Interviewer: The target is a Pseudomonas tail assembly chaperone: MASANKQQKRAKRAKTKAKQLRVSRTKPAAVAFDLPEYEDPYFLDALQDEFAERPRDFLSLFYEMQDAEEESGRIDMMVRMLGLILVMTNEQPELLNRENAENEATAAQNLVENTLIAYRRWADDIDQEAAERWLHSPEVQADFEIARASFKEVLKILWDLEDAPE

The starting minibinder is: SEKEREMQEVLDLVEETYNNYIDKLKELLKEAKKRGDKKLVKKLKFYIMFAYMDMNAPKRKVIIEFAAQ

A model of the two together, with the target as the first chain:
């Protein structure tokens, strides 16, 4: 069941990426991306369906992270993870309570780090200590800082939209 | 240089494409706020967040491909 779902999701993402890459290689100055047509009368319905399919559990999150890492690299995987965790914790605030931390900022940091460790264990079938060594290596920490800075810039843009961030 | 200019033109096209899409989402966000549809307002903010995040992947791929030339 999970294997078939993963293969189907990978095939869909690979097809989309290959189309974007092929267009870019054929005409460097002409790039076409497969975005929903916003003039479509069903545009909003399609967005809501897509959002309903986003990860709500960690296994689904790990598949998204793996796809991003394979297609776009570690930094982009980490940025996507941060965004998905924000949605998940917004819908399930109790995820932060599980971290048993002094405050929400520390709980969020712990959740993010633990997610990366669990992802690496799942993806590479390695133990806890090996995954922790991976996370704390200088190269990974440098990418993590870049990812956090990039994500923070996105959040700033969102907050500037309305003065009432959620 | 000319190679850097070509790369920047492609990056600008990526940004323009995503920004036009995001502008439509912002229009929908404004309408949802006007109607008081709080659930849709929250969803639209997340859609906009993911659109900005999704833009980064093609931009990075463009940079990598030009560097490989």
């Amino acid at each position: 069941m999970a294997s078939a779902n993963k293969q189907q999701k990978r095939a869909k993402r690979a097809k989309t990426k290959a189309k974007q890459l092929r267009v870019s290689r054929t005409k460097p100055a002409a790039v076409a991306f497969d975005l929903p047509e916003y003039e479509d009368p069903y545009f909003l319905d399609a967005l809501q369906d897509e959002f309903a399919e986003r990860p709500r559990d960690f296994l689904s999150l790990f598949y998204e992270m793996q796809d991003a890492e394979e297609e776009s690299g570690r930094i982009d995987m980490m940025v996507r993870m941060l965004g998905l965790i924000l949605v998940m914790t917004n819908e399930q605030p109790e995820l932060l309570n599980r971290e048993n931390a002094e405050n929400e900022a520390t709980a969020a940091q712990n959740l993010v780090e633990n997610t990366l460790i669990a992802y690496r264990r799942w993806a590479d079938d390695i133990d806890q200590e090996a995954a922790e060594r991976w996370l704390h290596s200088p190269e990974v920490q440098a990418d993590f800082e870049i990812a956090r800075a990039s994500f923070k810039e996105v959040l700033k843009i969102l907050w500037d939209l309305e003065d009432a961030p959620e | 240089s000319e190679k850097e200019r070509e790369m920047q033109e492609v990056l600008d096209l990526v940004e323009e494409t995503y920004n036009n899409y995001i502008d439509k989402l912002k229009e929908l966000l404004k309408e949802a706020k006007k109607r008081g549809d709080k659930k849709l307002v929250k969803k639209l903010k997340f859609y906009i967040m993911f659109a900005y995040m999704d833009m980064n992947a093609p931009k990075r791929k463009v940079i990598i491909e030009f560097a490989a030339q």

How does it sit?

Designer: Its first helix lies against the target's Phe33, Leu35, Tyr38 and Phe43. Its second covers a largely hydrophobic helical surface, including target Phe51, Val87 and Phe151, and forms salt bridges with Asp76 and Arg80. All structures and binding outcomes here are predictions, with no measurements behind them.

Interviewer: Should the binder substitution Lys43→Met go into affinity maturation?

Designer: Yes, it is predicted to boost binding greatly, and becomes the incumbent. Lysine packs against target Phe51; methionine also reaches Leu47 and Gln48. An uncharged, flexible chain probably suits this greasy patch better.

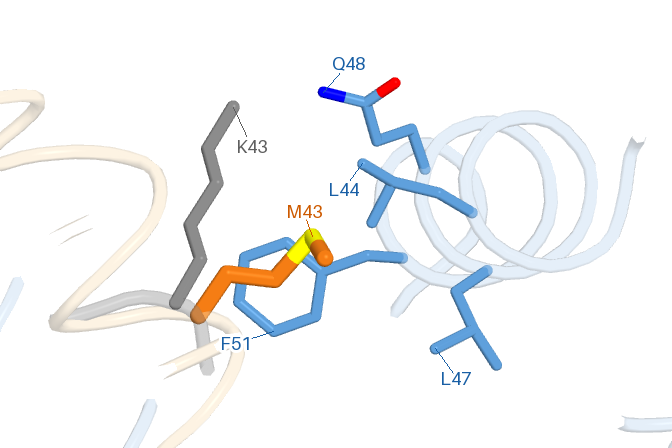
Lys43→Met beside target Leu44, Leu47, Gln48 and Phe51, with the old side chain gray, the new orange and target residues blue. Dashes in these pictures mark polar contacts in a single prediction; some don't hold up in repeat predictions, and the text doesn't count them.

Interviewer: Could Tyr21→Met with Met43→Leu tighten the hold?

Designer: No, the modelled hold is far looser. Position 21 loses its packing against target Leu35, Pro36 and Phe43, position 43 loses Leu47, and the binder shifts. Either substitution could be responsible.

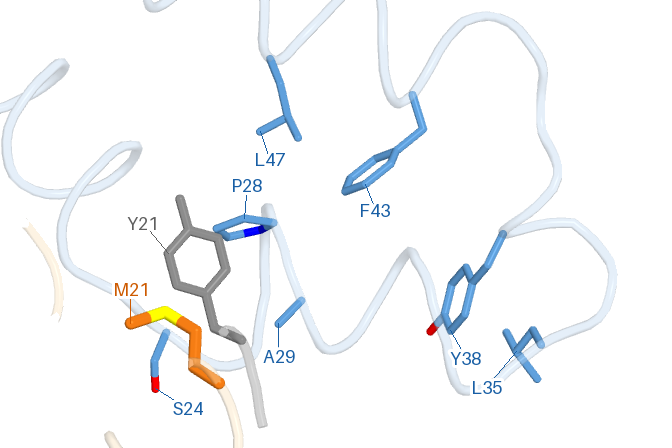
Tyr21→Met with target Leu35, Tyr38 and Phe43.

Interviewer: Would Val14→Ile with Phe46→Lys make a stronger or weaker candidate?

Designer: Much weaker, by prediction, with no reliable placement on the target. In the incumbent, Val14 meets target Phe33, while Phe46 meets Phe51, Val87 and Asn90. Burying lysine's charge there is a plausible cause, but this step cannot separate the two.

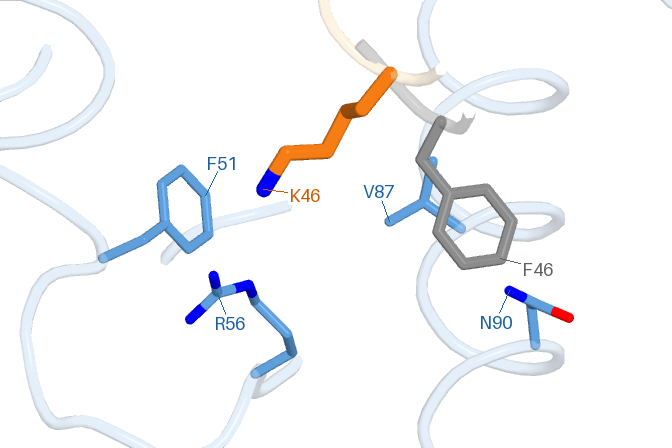
Phe46→Lys with target Phe51, Val87 and Asn90.

Interviewer: Does Asn20→Lys with Met53→Ile retain, exceed or fall short of the incumbent's binding?

Designer: It exceeds it computationally, and both carry forward. Position 20 now only grazes target Tyr38. Ile53 keeps Val79, Phe151 and Val154 but leaves Gly83. These reduced contacts don't explain the gain.

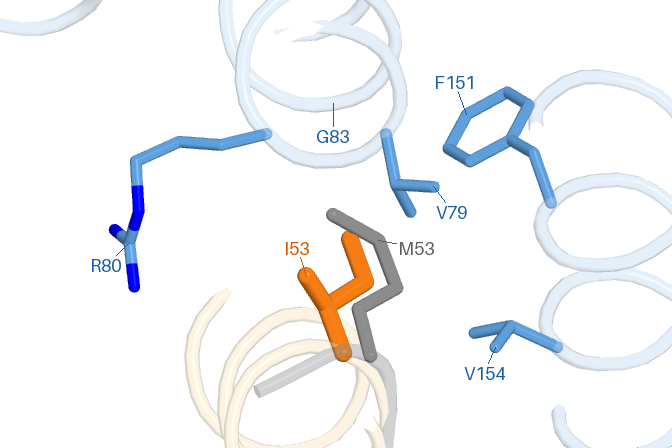
Met53→Ile among target Val79, Gly83, Phe151 and Val154.

Interviewer: With Lys20→Arg and Phe50→Leu, would binding get stronger?

Designer: No, it is expected to weaken. Position 20 still skims target Tyr38. Phe50 rests on target Gly83, Leu84 and Val87, whereas leucine just brushes Arg80 and Leu84. The ring may fill space beside the glycine that leucine cannot, though neither substitution is isolated.

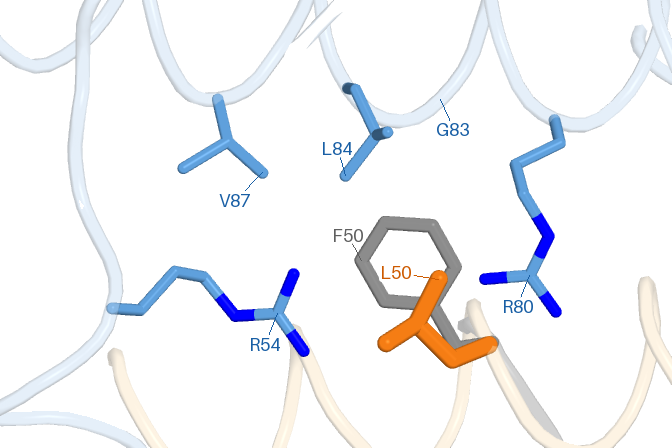
Phe50→Leu with target Arg80, Gly83, Leu84 and Val87.

Interviewer: Should Ile64→Arg go into the maturation round?

Designer: Yes, predicted binding improves, making this the incumbent. Isoleucine has no consistent partner, and arginine lightly touches target Ser72. A long polar chain may suit this edge, although so faint a contact explains little.

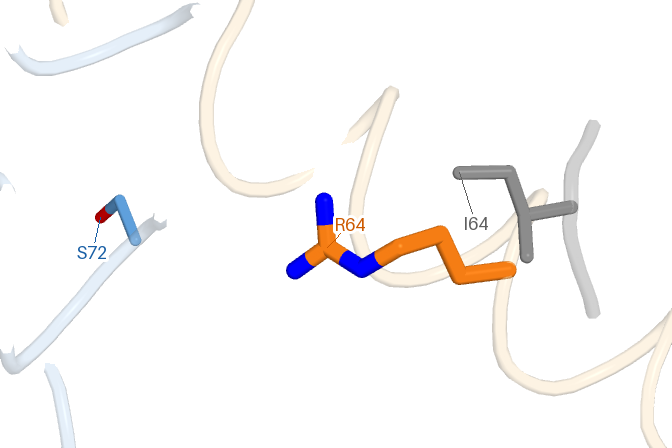
Ile64→Arg near target Ser72.

Interviewer: Could Phe46→Trp with Phe66→Tyr give a tighter hold?

Designer: No, the computed hold stays similar, so the incumbent stands. Tryptophan keeps target Phe51, Val87 and Asn90 and adds Leu86, while the previously unengaged position 66 grazes Ala29. A larger ring apparently fits at 46.

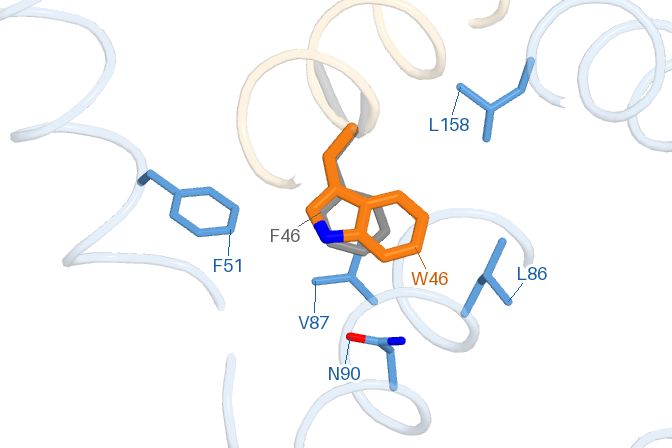
Phe46→Trp with target Phe51, Leu86, Val87 and Asn90.

Interviewer: Is Thr17→Lys with Tyr47→His a stronger or weaker candidate?

Designer: Weaker, the prediction suggests. Lys17 gains packing against target Phe33 and Leu35, but His47 loses tyrosine's contacts with Phe51 and its hydrogen bond to Glu50. Binder Lys42 also ends up near the like-charged target Arg54. The blame could lie with either substitution.

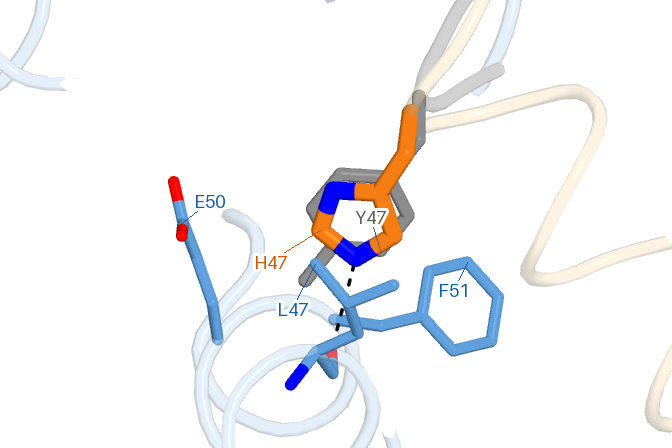
Tyr47→His with target Leu47, Glu50 and Phe51.

Interviewer: How does the binder's Leu44→Met compare with the incumbent?

Designer: It retains the predicted binding and is not adopted. Leucine skims the target's Leu44 and Leu47; methionine settles against Leu47. Either hydrophobic chain seems adequate.

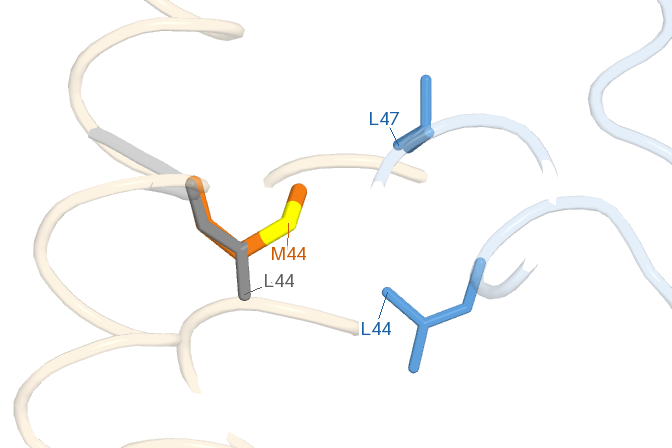
Binder Leu44→Met beside target Leu44 and Leu47.

Interviewer: If the binder carried Tyr47→Phe, would binding strengthen?

Designer: No, it should stay about the same in the model, so tyrosine remains. Phenylalanine forms none of tyrosine's hydrogen bonds but packs against target Leu47, Glu50 and Phe51. Packing seems to matter more than the hydroxyl.

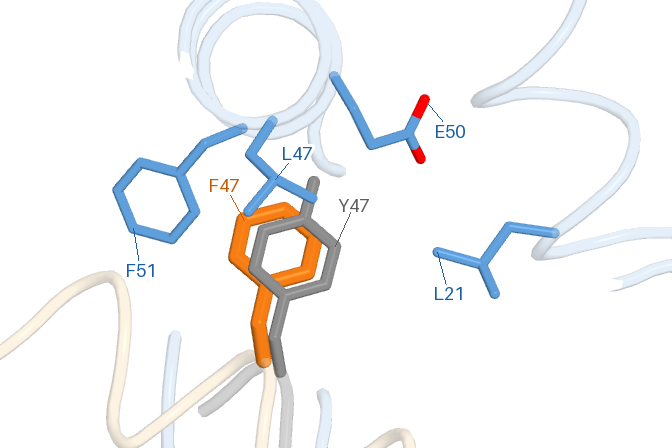
Tyr47→Phe with target Leu47, Glu50 and Phe51.

Interviewer: Should Lys30→Arg with Pro58→Gln go forward?

Designer: Yes, they raise predicted binding and join the incumbent. Neither old residue has a steady partner. Arg30 now brushes target Glu166, and Gln58 brushes Val31 and Ala32. Binder Arg60 and Arg64 gain hydrogen bonds to target Ser150 and the Ser72 backbone, respectively. Removing proline may relax the helix, but this step credits only the pair.

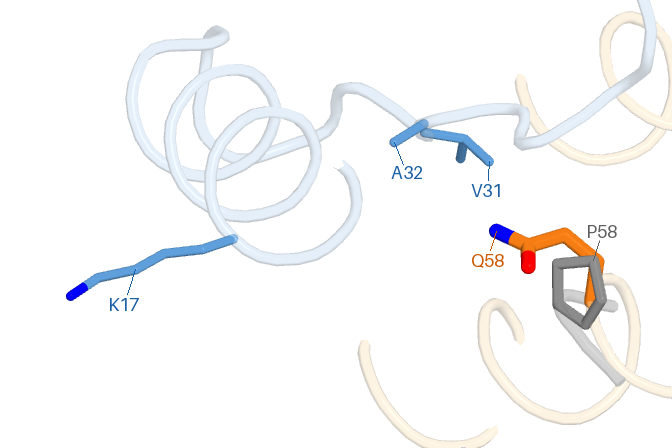
Pro58→Gln near target Val31 and Ala32.

Interviewer: Could Arg30→Glu tighten the hold?

Designer: No, the modelled hold is similar, and arginine stays. The light touch on target Glu166 disappears. Since even reversing the charge makes little difference, that contact probably contributes little.

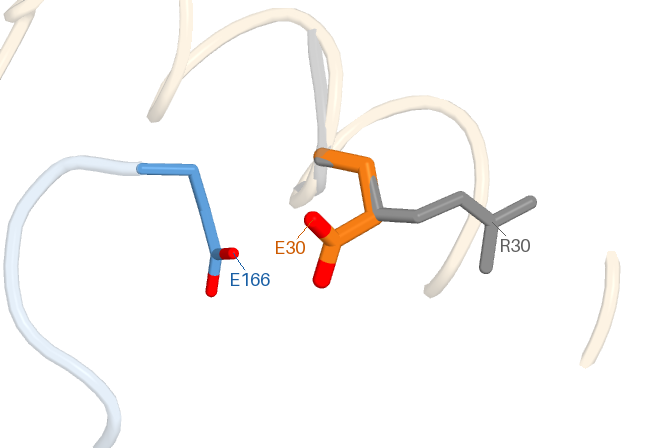
Arg30→Glu with target Glu166.

Interviewer: Would Lys61→Thr be stronger or weaker?

Designer: Neither; it is predicted to be equivalent and is left out. Lysine grazes target Glu71, and threonine grazes Glu71 and Ser72. The positive charge seems dispensable.

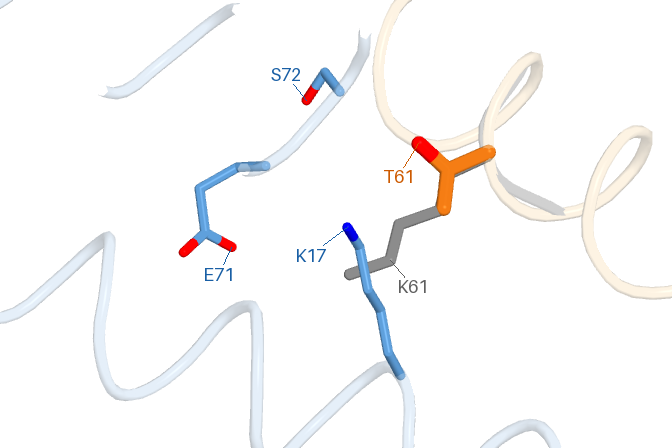
Lys61→Thr near target Glu71 and Ser72, with the old binder laid onto the new pose.

Interviewer: Does Asp54→Glu match, exceed or fall short of the incumbent?

Designer: It matches it in computed binding, so aspartate stays. Both acids form a salt bridge with target Arg80, whose flexible chain presumably accommodates either length.

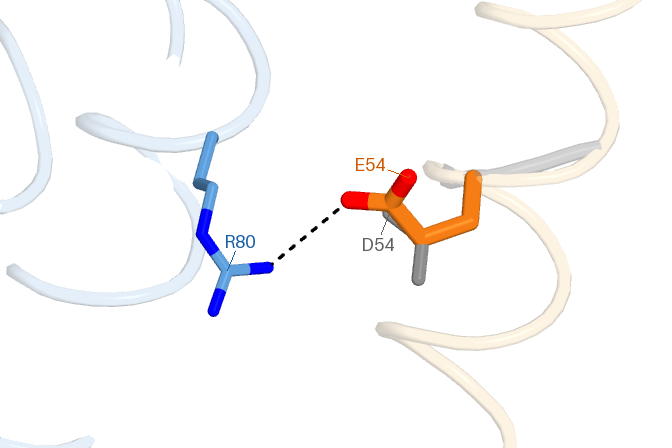
Asp54→Glu with target Arg80.

Interviewer: Would Leu40→Ile strengthen binding?

Designer: No, expected binding is about the same, and leucine remains. Isoleucine keeps target Gln48 but gives up target Leu44, apparently an affordable loss.

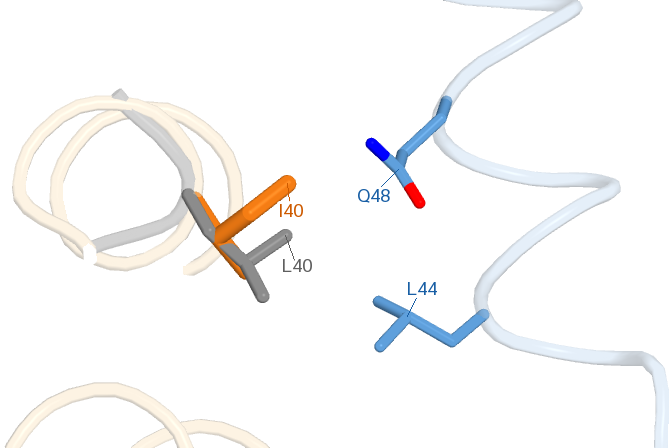
Leu40→Ile with target Leu44 and Gln48.

Interviewer: Should Tyr52→Leu with Gln58→Met enter the maturation round?

Designer: They are optional; predicted binding seems unaffected, and neither is kept. Leucine covers target Val154 and Ile157 as tyrosine does, suggesting a ring is unnecessary. Position 58 trades its light touch on target Val31 and Ala32 for packing against Phe33.

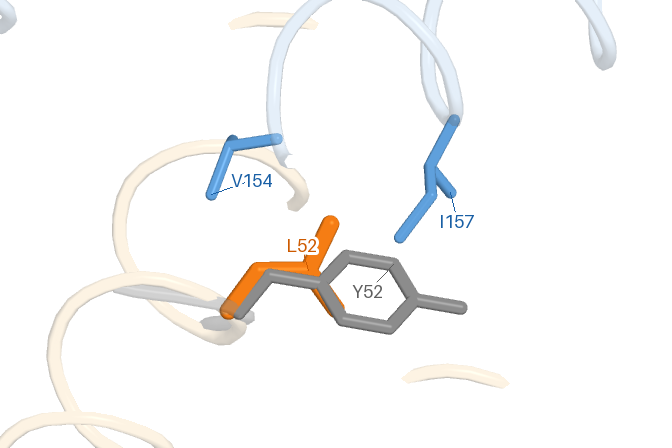
Tyr52→Leu with target Val154 and Ile157.

Interviewer: Could Arg30→Tyr with Tyr47→Ile give a tighter hold?

Designer: No, the predicted hold stays similar, leaving the incumbent in place. Tyr30 loses the touch on target Glu166. Ile47 drops the hydrogen bonds but still packs against target Leu47 and Phe51, again suggesting that hydrophobic contact is what counts there.

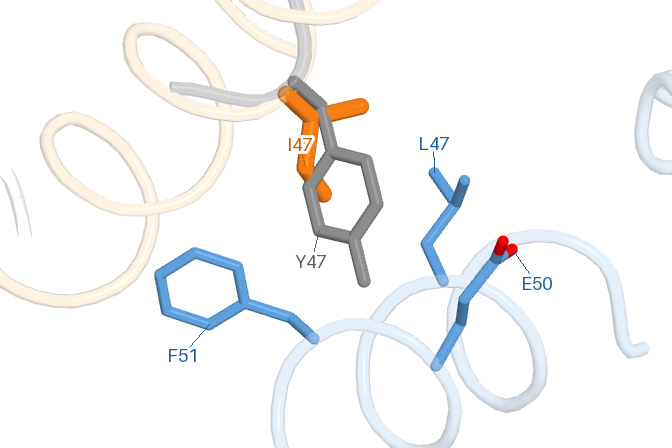
Tyr47→Ile with target Leu47, Glu50 and Phe51.

Interviewer: Which design is best overall?

Designer: The one carrying Asn20→Lys, Lys30→Arg, Lys43→Met, Met53→Ile, Pro58→Gln and Ile64→Arg. It is predicted to bind far better than the start, with a confidently modelled interface: SEKEREMQEVLDLVEETYNKYIDKLKELLREAKKRGDKKLVKMLKFYIMFAYIDMNAQKRKVIREFAAQ

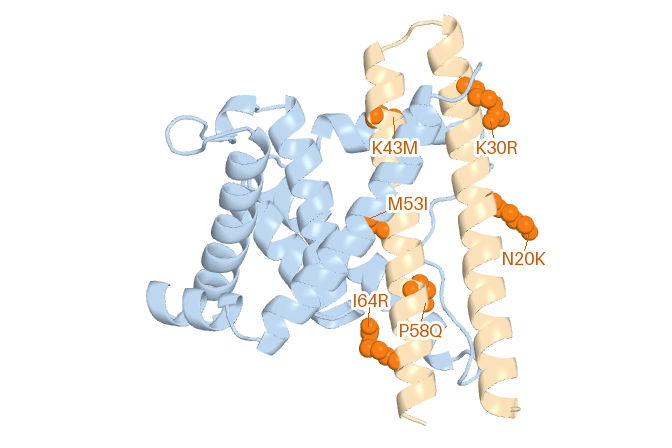
The final complex, with the target pale blue, the binder pale orange and side chains that differ from the start as orange spheres.

Interviewer: What does this target want from a binder?

Designer: The predictions favor a hydrophobic face on the second helix: methionine rather than lysine at 43, against target Leu47 and Phe51, and aromatic rings at 46 and 50, around target Val87. Binder Ile48, Met49 and Ile53 extend that face toward target Leu158 and Phe151. Positions 47 and 52 appear to accept either aromatic or branched hydrophobic chains. On the first helix, Tyr21 is worth keeping against the target's Leu35 and Phe43.

At the polar end, the favored design has an acid at 54 for target Arg80, Arg60 for Asp76, and Arg64 near Ser72. Positions 30 and 61 look permissive.

The substitutions to avoid are chiefly lysine at 46, methionine at 21, leucine at 50 and histidine at 47, though each lowers predicted binding alongside another substitution, so its own share is uncertain.